User: The target is a DUF4248 domain-containing protein from Bacteroidota: MQQTIPNRIVIYAKDIMNITGRKERAARKLLARIKKKYKKRKGSFITIKEFCEFTEISEDLVNSFLI

The starting design is a 94-residue minibinder: MRRVLRRAQRLRRRVARFYDGLFDIIQGDGSASPAVYRRAFRRSRRFMREVAGDVRELRRLVRREPNPSRALIETYLRIEIIMRILRALDEANQ

The predicted pose of the binder on its target:
């Protein structure tokens, strides 16, 4: 059975860990900084688009590291 | 191919060490004192300048590789990703 790659909208700390190859603490701090930039309330999600806008990394590159 | 991969892995380790160290110093929400932030980001700008030549050279080597391994491509892309994050953090801290 061929596995379908999910179409993702939200980025989590573990995704940032996979993308950067770095620790969870750094990933969580980066998400917190992005949330501050976009004035997101506590507990809200960061979208892949928001992450790409903040970092100026292309969505294609980010998607290549998502599972 | 193996020489280029080892070079890429050494550079990735340098960049990753700095990245982790930066987050050990700063808070992601900007709550640390302004002096701590200014000092940390001055060091980050210096670091980015210091590795810029090595990053450019690695990019050249990867692009010239006729059949680059997945490991080489992923190592190089992670370096570029981290460098873009460092730049974005610096711009956001201004």
């Amino acid at each position: 059975m061929q596995q379908t790659i999910p179409n993702r909208i939200v980025i989590y700390a573990k995704d940032i860990m996979n993308i950067t190859g770095r620790k969870e603490r750094a990933a969580r701090k980066l998400l917190a900084r992005i949330k501050k930039k976009y004035k997101k309330r506590k507990g809200s999600f960061i979208t892949i688009k928001e992450f790409c806008e903040f970092t100026e990394i292309s969505e294609d590159l980010v998607n290549s590291f998502l599972i | 191919m193996r020489r280029v991969l080892r070079r890429a892995q050494r550079l990735r380790r340098r960049v990753a060490r700095f990245y982790d160290g930066l987050f050990d110093i700063i808070q992601g929400d900007g709550s640390a004192s302004p002096a701590v932030y200014r000092r940390a980001f001055r060091r980050s700008r210096r670091f980015m300048r210091e590795v810029a030549g090595d990053v450019r050279e690695l990019r050249r080597l990867v692009r010239r590789e006729p059949n680059p391994s997945r490991a080489l491509i992923e190592t190089y892309l992670r370096i570029e990703i981290i460098m873009r994050i460092l730049r974005a953090l610096d711009e956001a801290n201004q």

Where do they meet?

Model: Binder helix 1 lies against target Arg22, Ala26, Lys29 and Leu30, while helix 3 covers a largely hydrophobic surface including target Ile19, Phe54, Ile57, Leu61 and Phe65. However plausible, all structures and binding effects here are computed, not measured.

User: Taking the best design so far as the baseline, is the binder mutation p.Phe23Val predicted to strengthen or weaken binding?

Model: To weaken it greatly. In helix 1, Phe23 rests against target Ala26, Lys29 and Leu30. Valine yields no reliable complex, perhaps because it is too short to fill that patch.

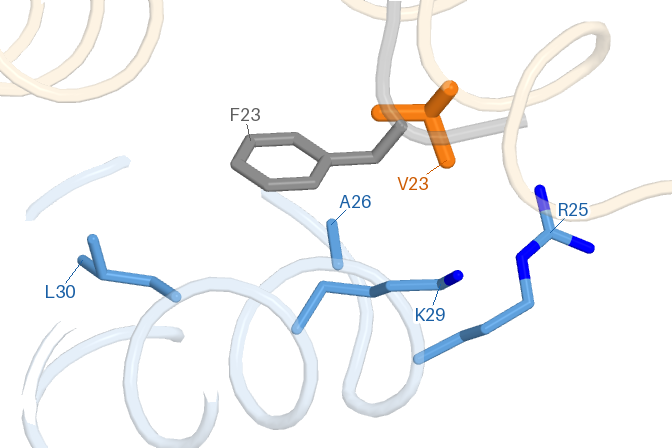
Binder p.Phe23Val, old side chain gray and new orange, with target Ala26, Lys29 and Leu30 in blue. The close-ups each come from a single predicted structure, whose polar contacts are dashed; the text goes by what most predictions agree on, which may be fewer bonds.

User: Does p.Arg12Tyr give the target a stronger partner?

Model: Yes, a stronger predicted partner, and the new baseline. Arg12 in helix 1 puts a positive charge near target Arg22. Tyrosine instead hydrogen-bonds to that arginine and the backbone of target Thr20 and Gly21, probably trading repulsion for attraction.

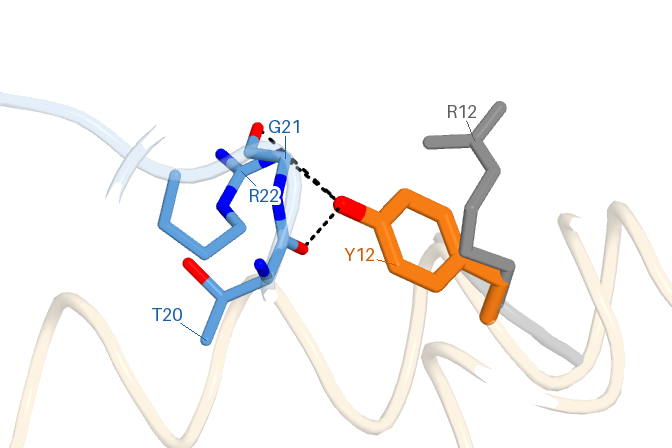
Binder p.Arg12Tyr with target Thr20, Gly21 and Arg22.

User: Does the p.Ala88Thr design hold on as well as before?

Model: No, it is predicted to hold less well. Ala88 in helix 3 touches target Phe54. Threonine adds a hydrogen bond to that residue's backbone and reaches target Thr55 and Glu56, so the contacts alone don't explain the loss.

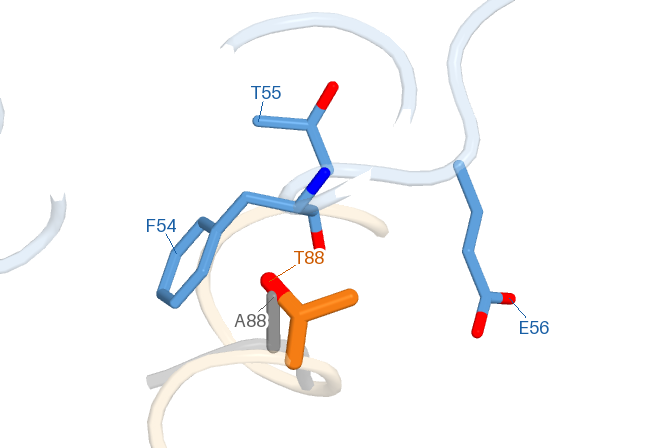
Binder p.Ala88Thr with target Phe54, Thr55 and Glu56.

User: Do p.Asp20Glu and p.Phe23Tyr together strengthen or weaken binding?

Model: Predicted binding weakens sharply, leaving no dependable structure. In the baseline, Asp20 forms a salt bridge with target Arg22, and Phe23 lies on a mostly nonpolar patch. A longer acid or an added hydroxyl might fit poorly, but their effects cannot be separated.

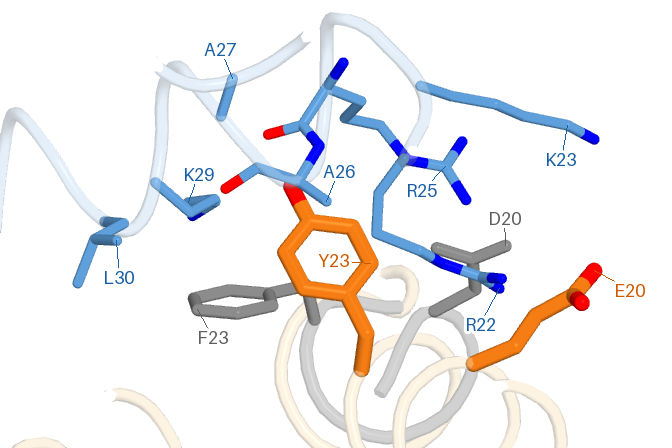
Binder p.Asp20Glu and p.Phe23Tyr with target Arg22, Ala26, Lys29 and Leu30.

User: Would p.Tyr19Glu with p.Arg87Glu make a stronger partner than the baseline?

Model: No, a far weaker one in the prediction, with no trustworthy placement. Binder Tyr19 leans on target Arg22 and Ala26, while binder Arg87 pairs with target Glu56. Losing the ring, turning a salt bridge into repulsion, or both could be responsible.

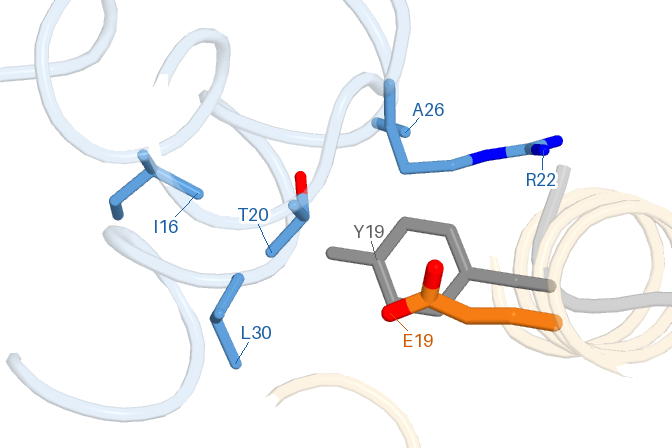
Binder p.Tyr19Glu with target Thr20, Arg22 and Ala26.

User: With p.Tyr19Ile alone, does the binder hold on as well?

Model: No, its predicted hold is much weaker. This helix 1 position keeps its contact with target Arg22 but loses Ala26. Hydrophobicity alone seems insufficient without the ring's reach and flat shape.

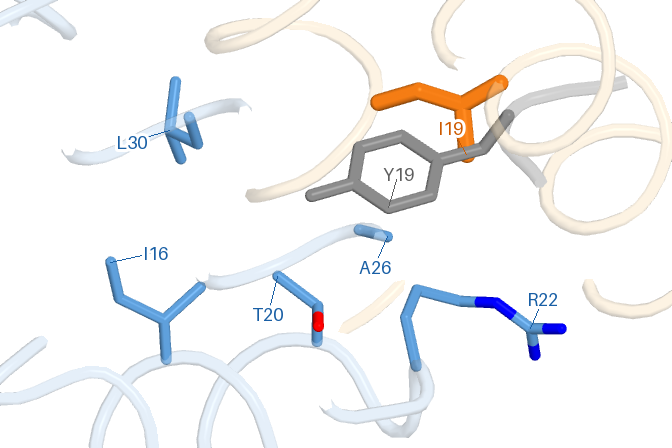
Binder p.Tyr19Ile with target Thr20, Arg22 and Ala26.

User: Is p.Ile81Leu expected to strengthen or weaken binding?

Model: It is expected to weaken it severely. Ile81 in helix 3 nestles among target Ile19, Ile57, Leu61 and Phe65, and leucine loses the Leu61 contact. The two side chains are equal in size, so branching probably matters in this hydrophobic cluster.

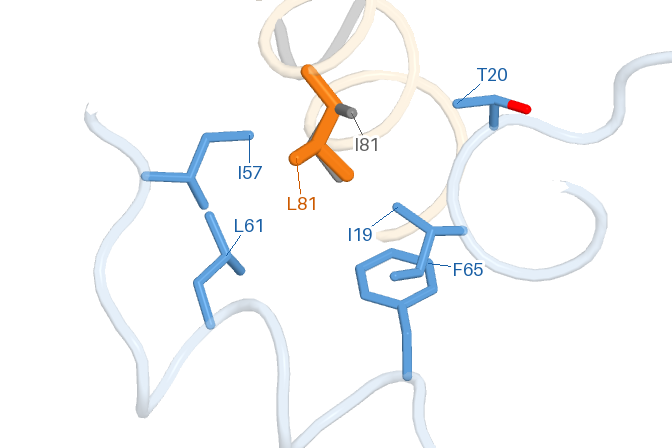
Binder p.Ile81Leu with target Ile19, Ile57, Leu61 and Phe65.

User: Does the target get a stronger partner from p.Ile85Leu?

Model: No, a weaker one as modelled. Like isoleucine, leucine touches target Leu30, and it adds Thr55. However, binder Ile82 loses target Thr20 and Arg22, and binder Arg84 loses its hydrogen bond to target Glu56's backbone, suggesting that helix 3 sits differently.

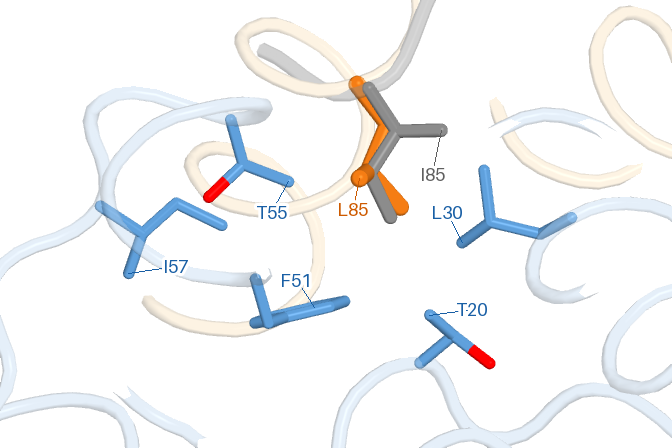
Binder p.Ile85Leu with target Thr20, Leu30 and Thr55.

User: Does the p.Phe23Ile design keep its hold?

Model: Yes, predicted binding is about equal, so the baseline stays. Isoleucine retains target Lys29 and Leu30 but loses Ala26 and a backbone hydrogen bond to Lys29. Neighbors may compensate: binder Asp24 gains a salt bridge with target Lys29, and binder Gln27 meets target Arg33.

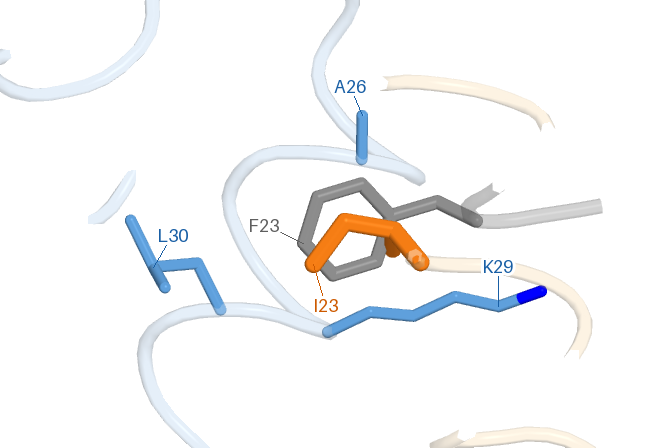
Binder p.Phe23Ile with target Ala26, Lys29 and Leu30.

User: Does p.Ala88Leu strengthen or weaken binding?

Model: It greatly weakens predicted binding, and no convincing complex emerges. Alanine fits against target Phe54, while threonine does worse and leucine much worse, which suggests there is little spare room.

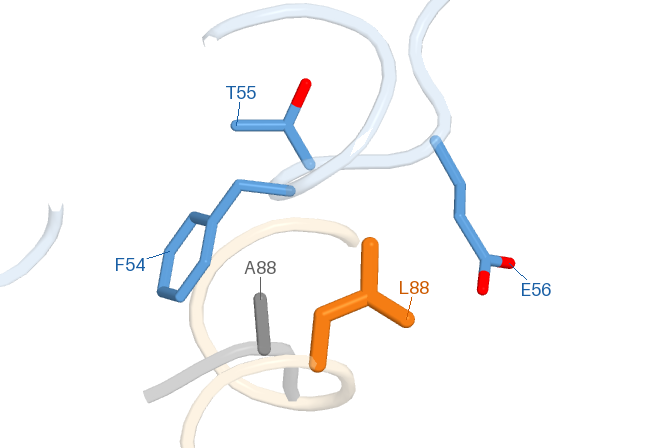
Binder p.Ala88Leu with target Phe54, Thr55 and Glu56.

User: Is the p.Phe23Leu design a stronger partner than the baseline?

Model: Yes, it is predicted to be stronger, and Leu23 joins Tyr12 in the baseline. Leucine loses the backbone hydrogen bond but still touches target Ala26, Lys29 and Leu30, while binder Asp24 and Gln27 gain the same contacts as with isoleucine. Branching farther from the backbone may suit this patch better than the shape of isoleucine or valine.

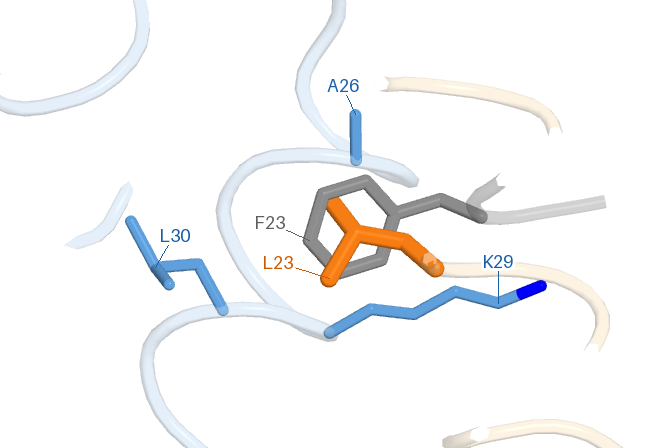
Binder p.Phe23Leu with target Ala26, Lys29 and Leu30.

User: Does the binder hold on as well with p.Arg78Phe?

Model: No, its computed hold is far poorer and its placement uncertain. Arg78 in helix 3 lies along target Thr20, Gly21 and Phe65 and hydrogen-bonds to target Asn18's backbone. A rigid phenyl ring cannot donate that bond, which may explain the drop.

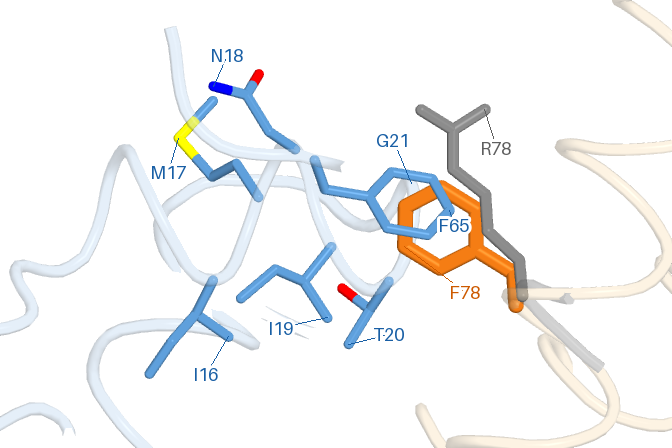
Binder p.Arg78Phe, overlaid on the earlier design's pose, with target Asn18, Thr20, Gly21 and Phe65.

User: Are p.Arg84Lys and p.Glu91Arg together predicted to strengthen or weaken binding?

Model: To strengthen it, so both enter the baseline. In helix 3, position 84 touches target Ile57 either way. Glu91 sits near the like-charged target Glu56, whereas Arg91 forms a salt bridge with it and hydrogen-bonds to target Phe54's backbone. The charge reversal plausibly helps, but neither mutation is tested alone.

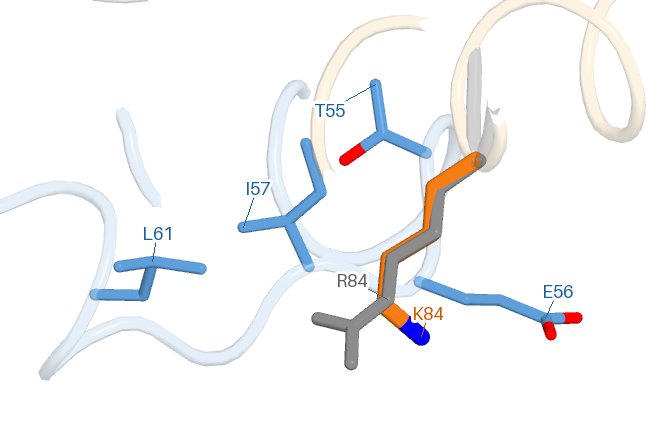
Binder p.Arg84Lys with target Thr55, Glu56 and Ile57.

User: Does p.Lys84Gln make a stronger partner?

Model: No, an equivalent one by prediction, so Lys84 stays. Glutamine keeps the contact with target Ile57 and adds a hydrogen bond to target Thr55's backbone. Positive charge appears dispensable here.

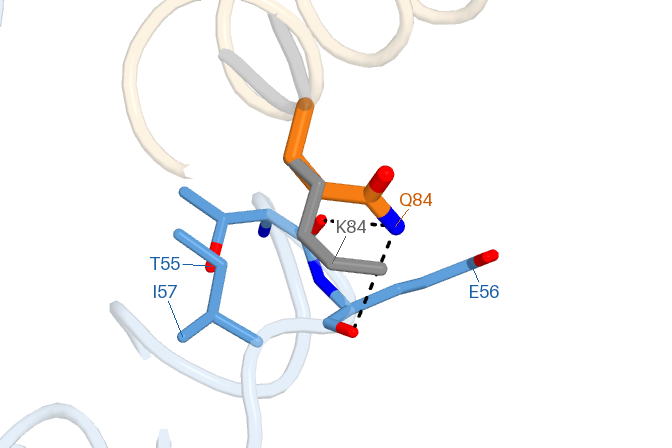
Binder p.Lys84Gln with target Thr55, Glu56 and Ile57.

User: Does the p.Leu77Lys design hold on as well as the baseline?

Model: Yes, about as well in the model, and Leu77 stays. Both side chains reach from helix 3 to target Leu61 and Phe65. Lysine's carbon chain seems to stand in for leucine, and it also hydrogen-bonds to target Ser64.

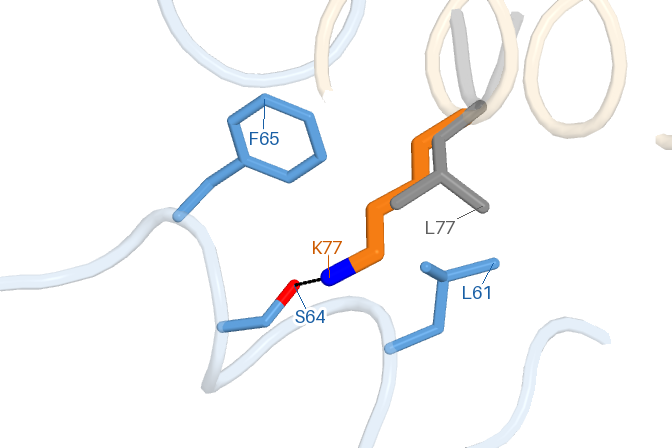
Binder p.Leu77Lys with target Leu61, Ser64 and Phe65.

User: Does p.Leu23Asp strengthen or weaken binding?

Model: Predicted binding falls steeply. In this baseline Leu23 touches target Ala26 and Lys29. Aspartate keeps only Ala26, and binder Gln27 and Leu89 both lose target Arg33. A short, charged side chain probably cannot supply the nonpolar packing, even with a lysine nearby.

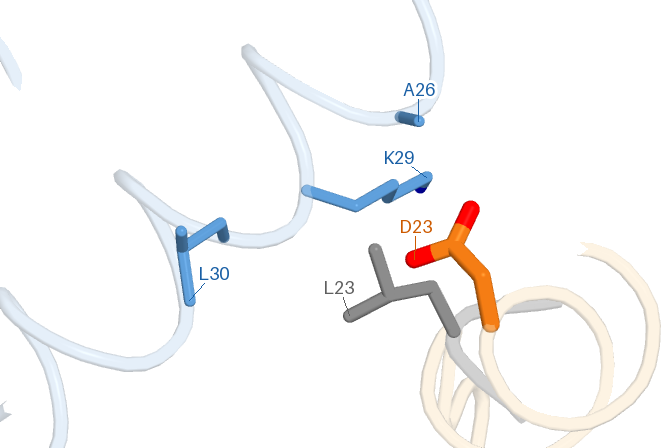
Binder p.Leu23Asp with target Ala26, Lys29 and Leu30.

User: Which design is best overall?

Model: The one carrying p.Arg12Tyr, p.Phe23Leu, p.Arg84Lys and p.Glu91Arg, with a confidently modelled interface and far better predicted binding than the start: MRRVLRRAQRLYRRVARFYDGLLDIIQGDGSASPAVYRRAFRRSRRFMREVAGDVRELRRLVRREPNPSRALIETYLRIEIIMKILRALDRANQ

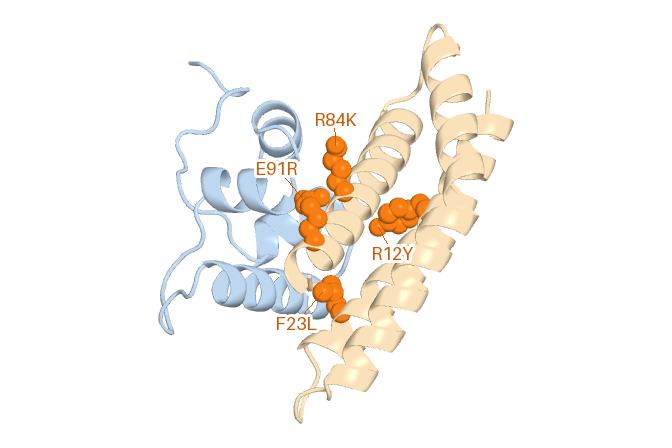
The final complex, target pale blue and binder pale orange, with side chains changed from the start as orange spheres.

User: What does this target want from a binder?

Model: On helix 1, the predictions favor Tyr12, Tyr19 and Asp20 around target Arg22, supplying hydrogen bonds, a ring and an opposite charge. They prefer leucine at 23, against target Ala26 and Lys29.

On helix 3, they favor Arg78 bonding to the target backbone, isoleucines at 81 and 85 on the hydrophobic surface, and a small alanine at 88. Arg91, opposite target Glu56, is favored in combination with Lys84. Binder positions 77 and 84 tolerate the alternatives tried, which preserve packing.

In the binder, the predictions argue against valine or aspartate at 23, isoleucine at 19, phenylalanine at 78, leucine at 81 or 85, extra bulk at 88, and like charges facing target Arg22 or Glu56.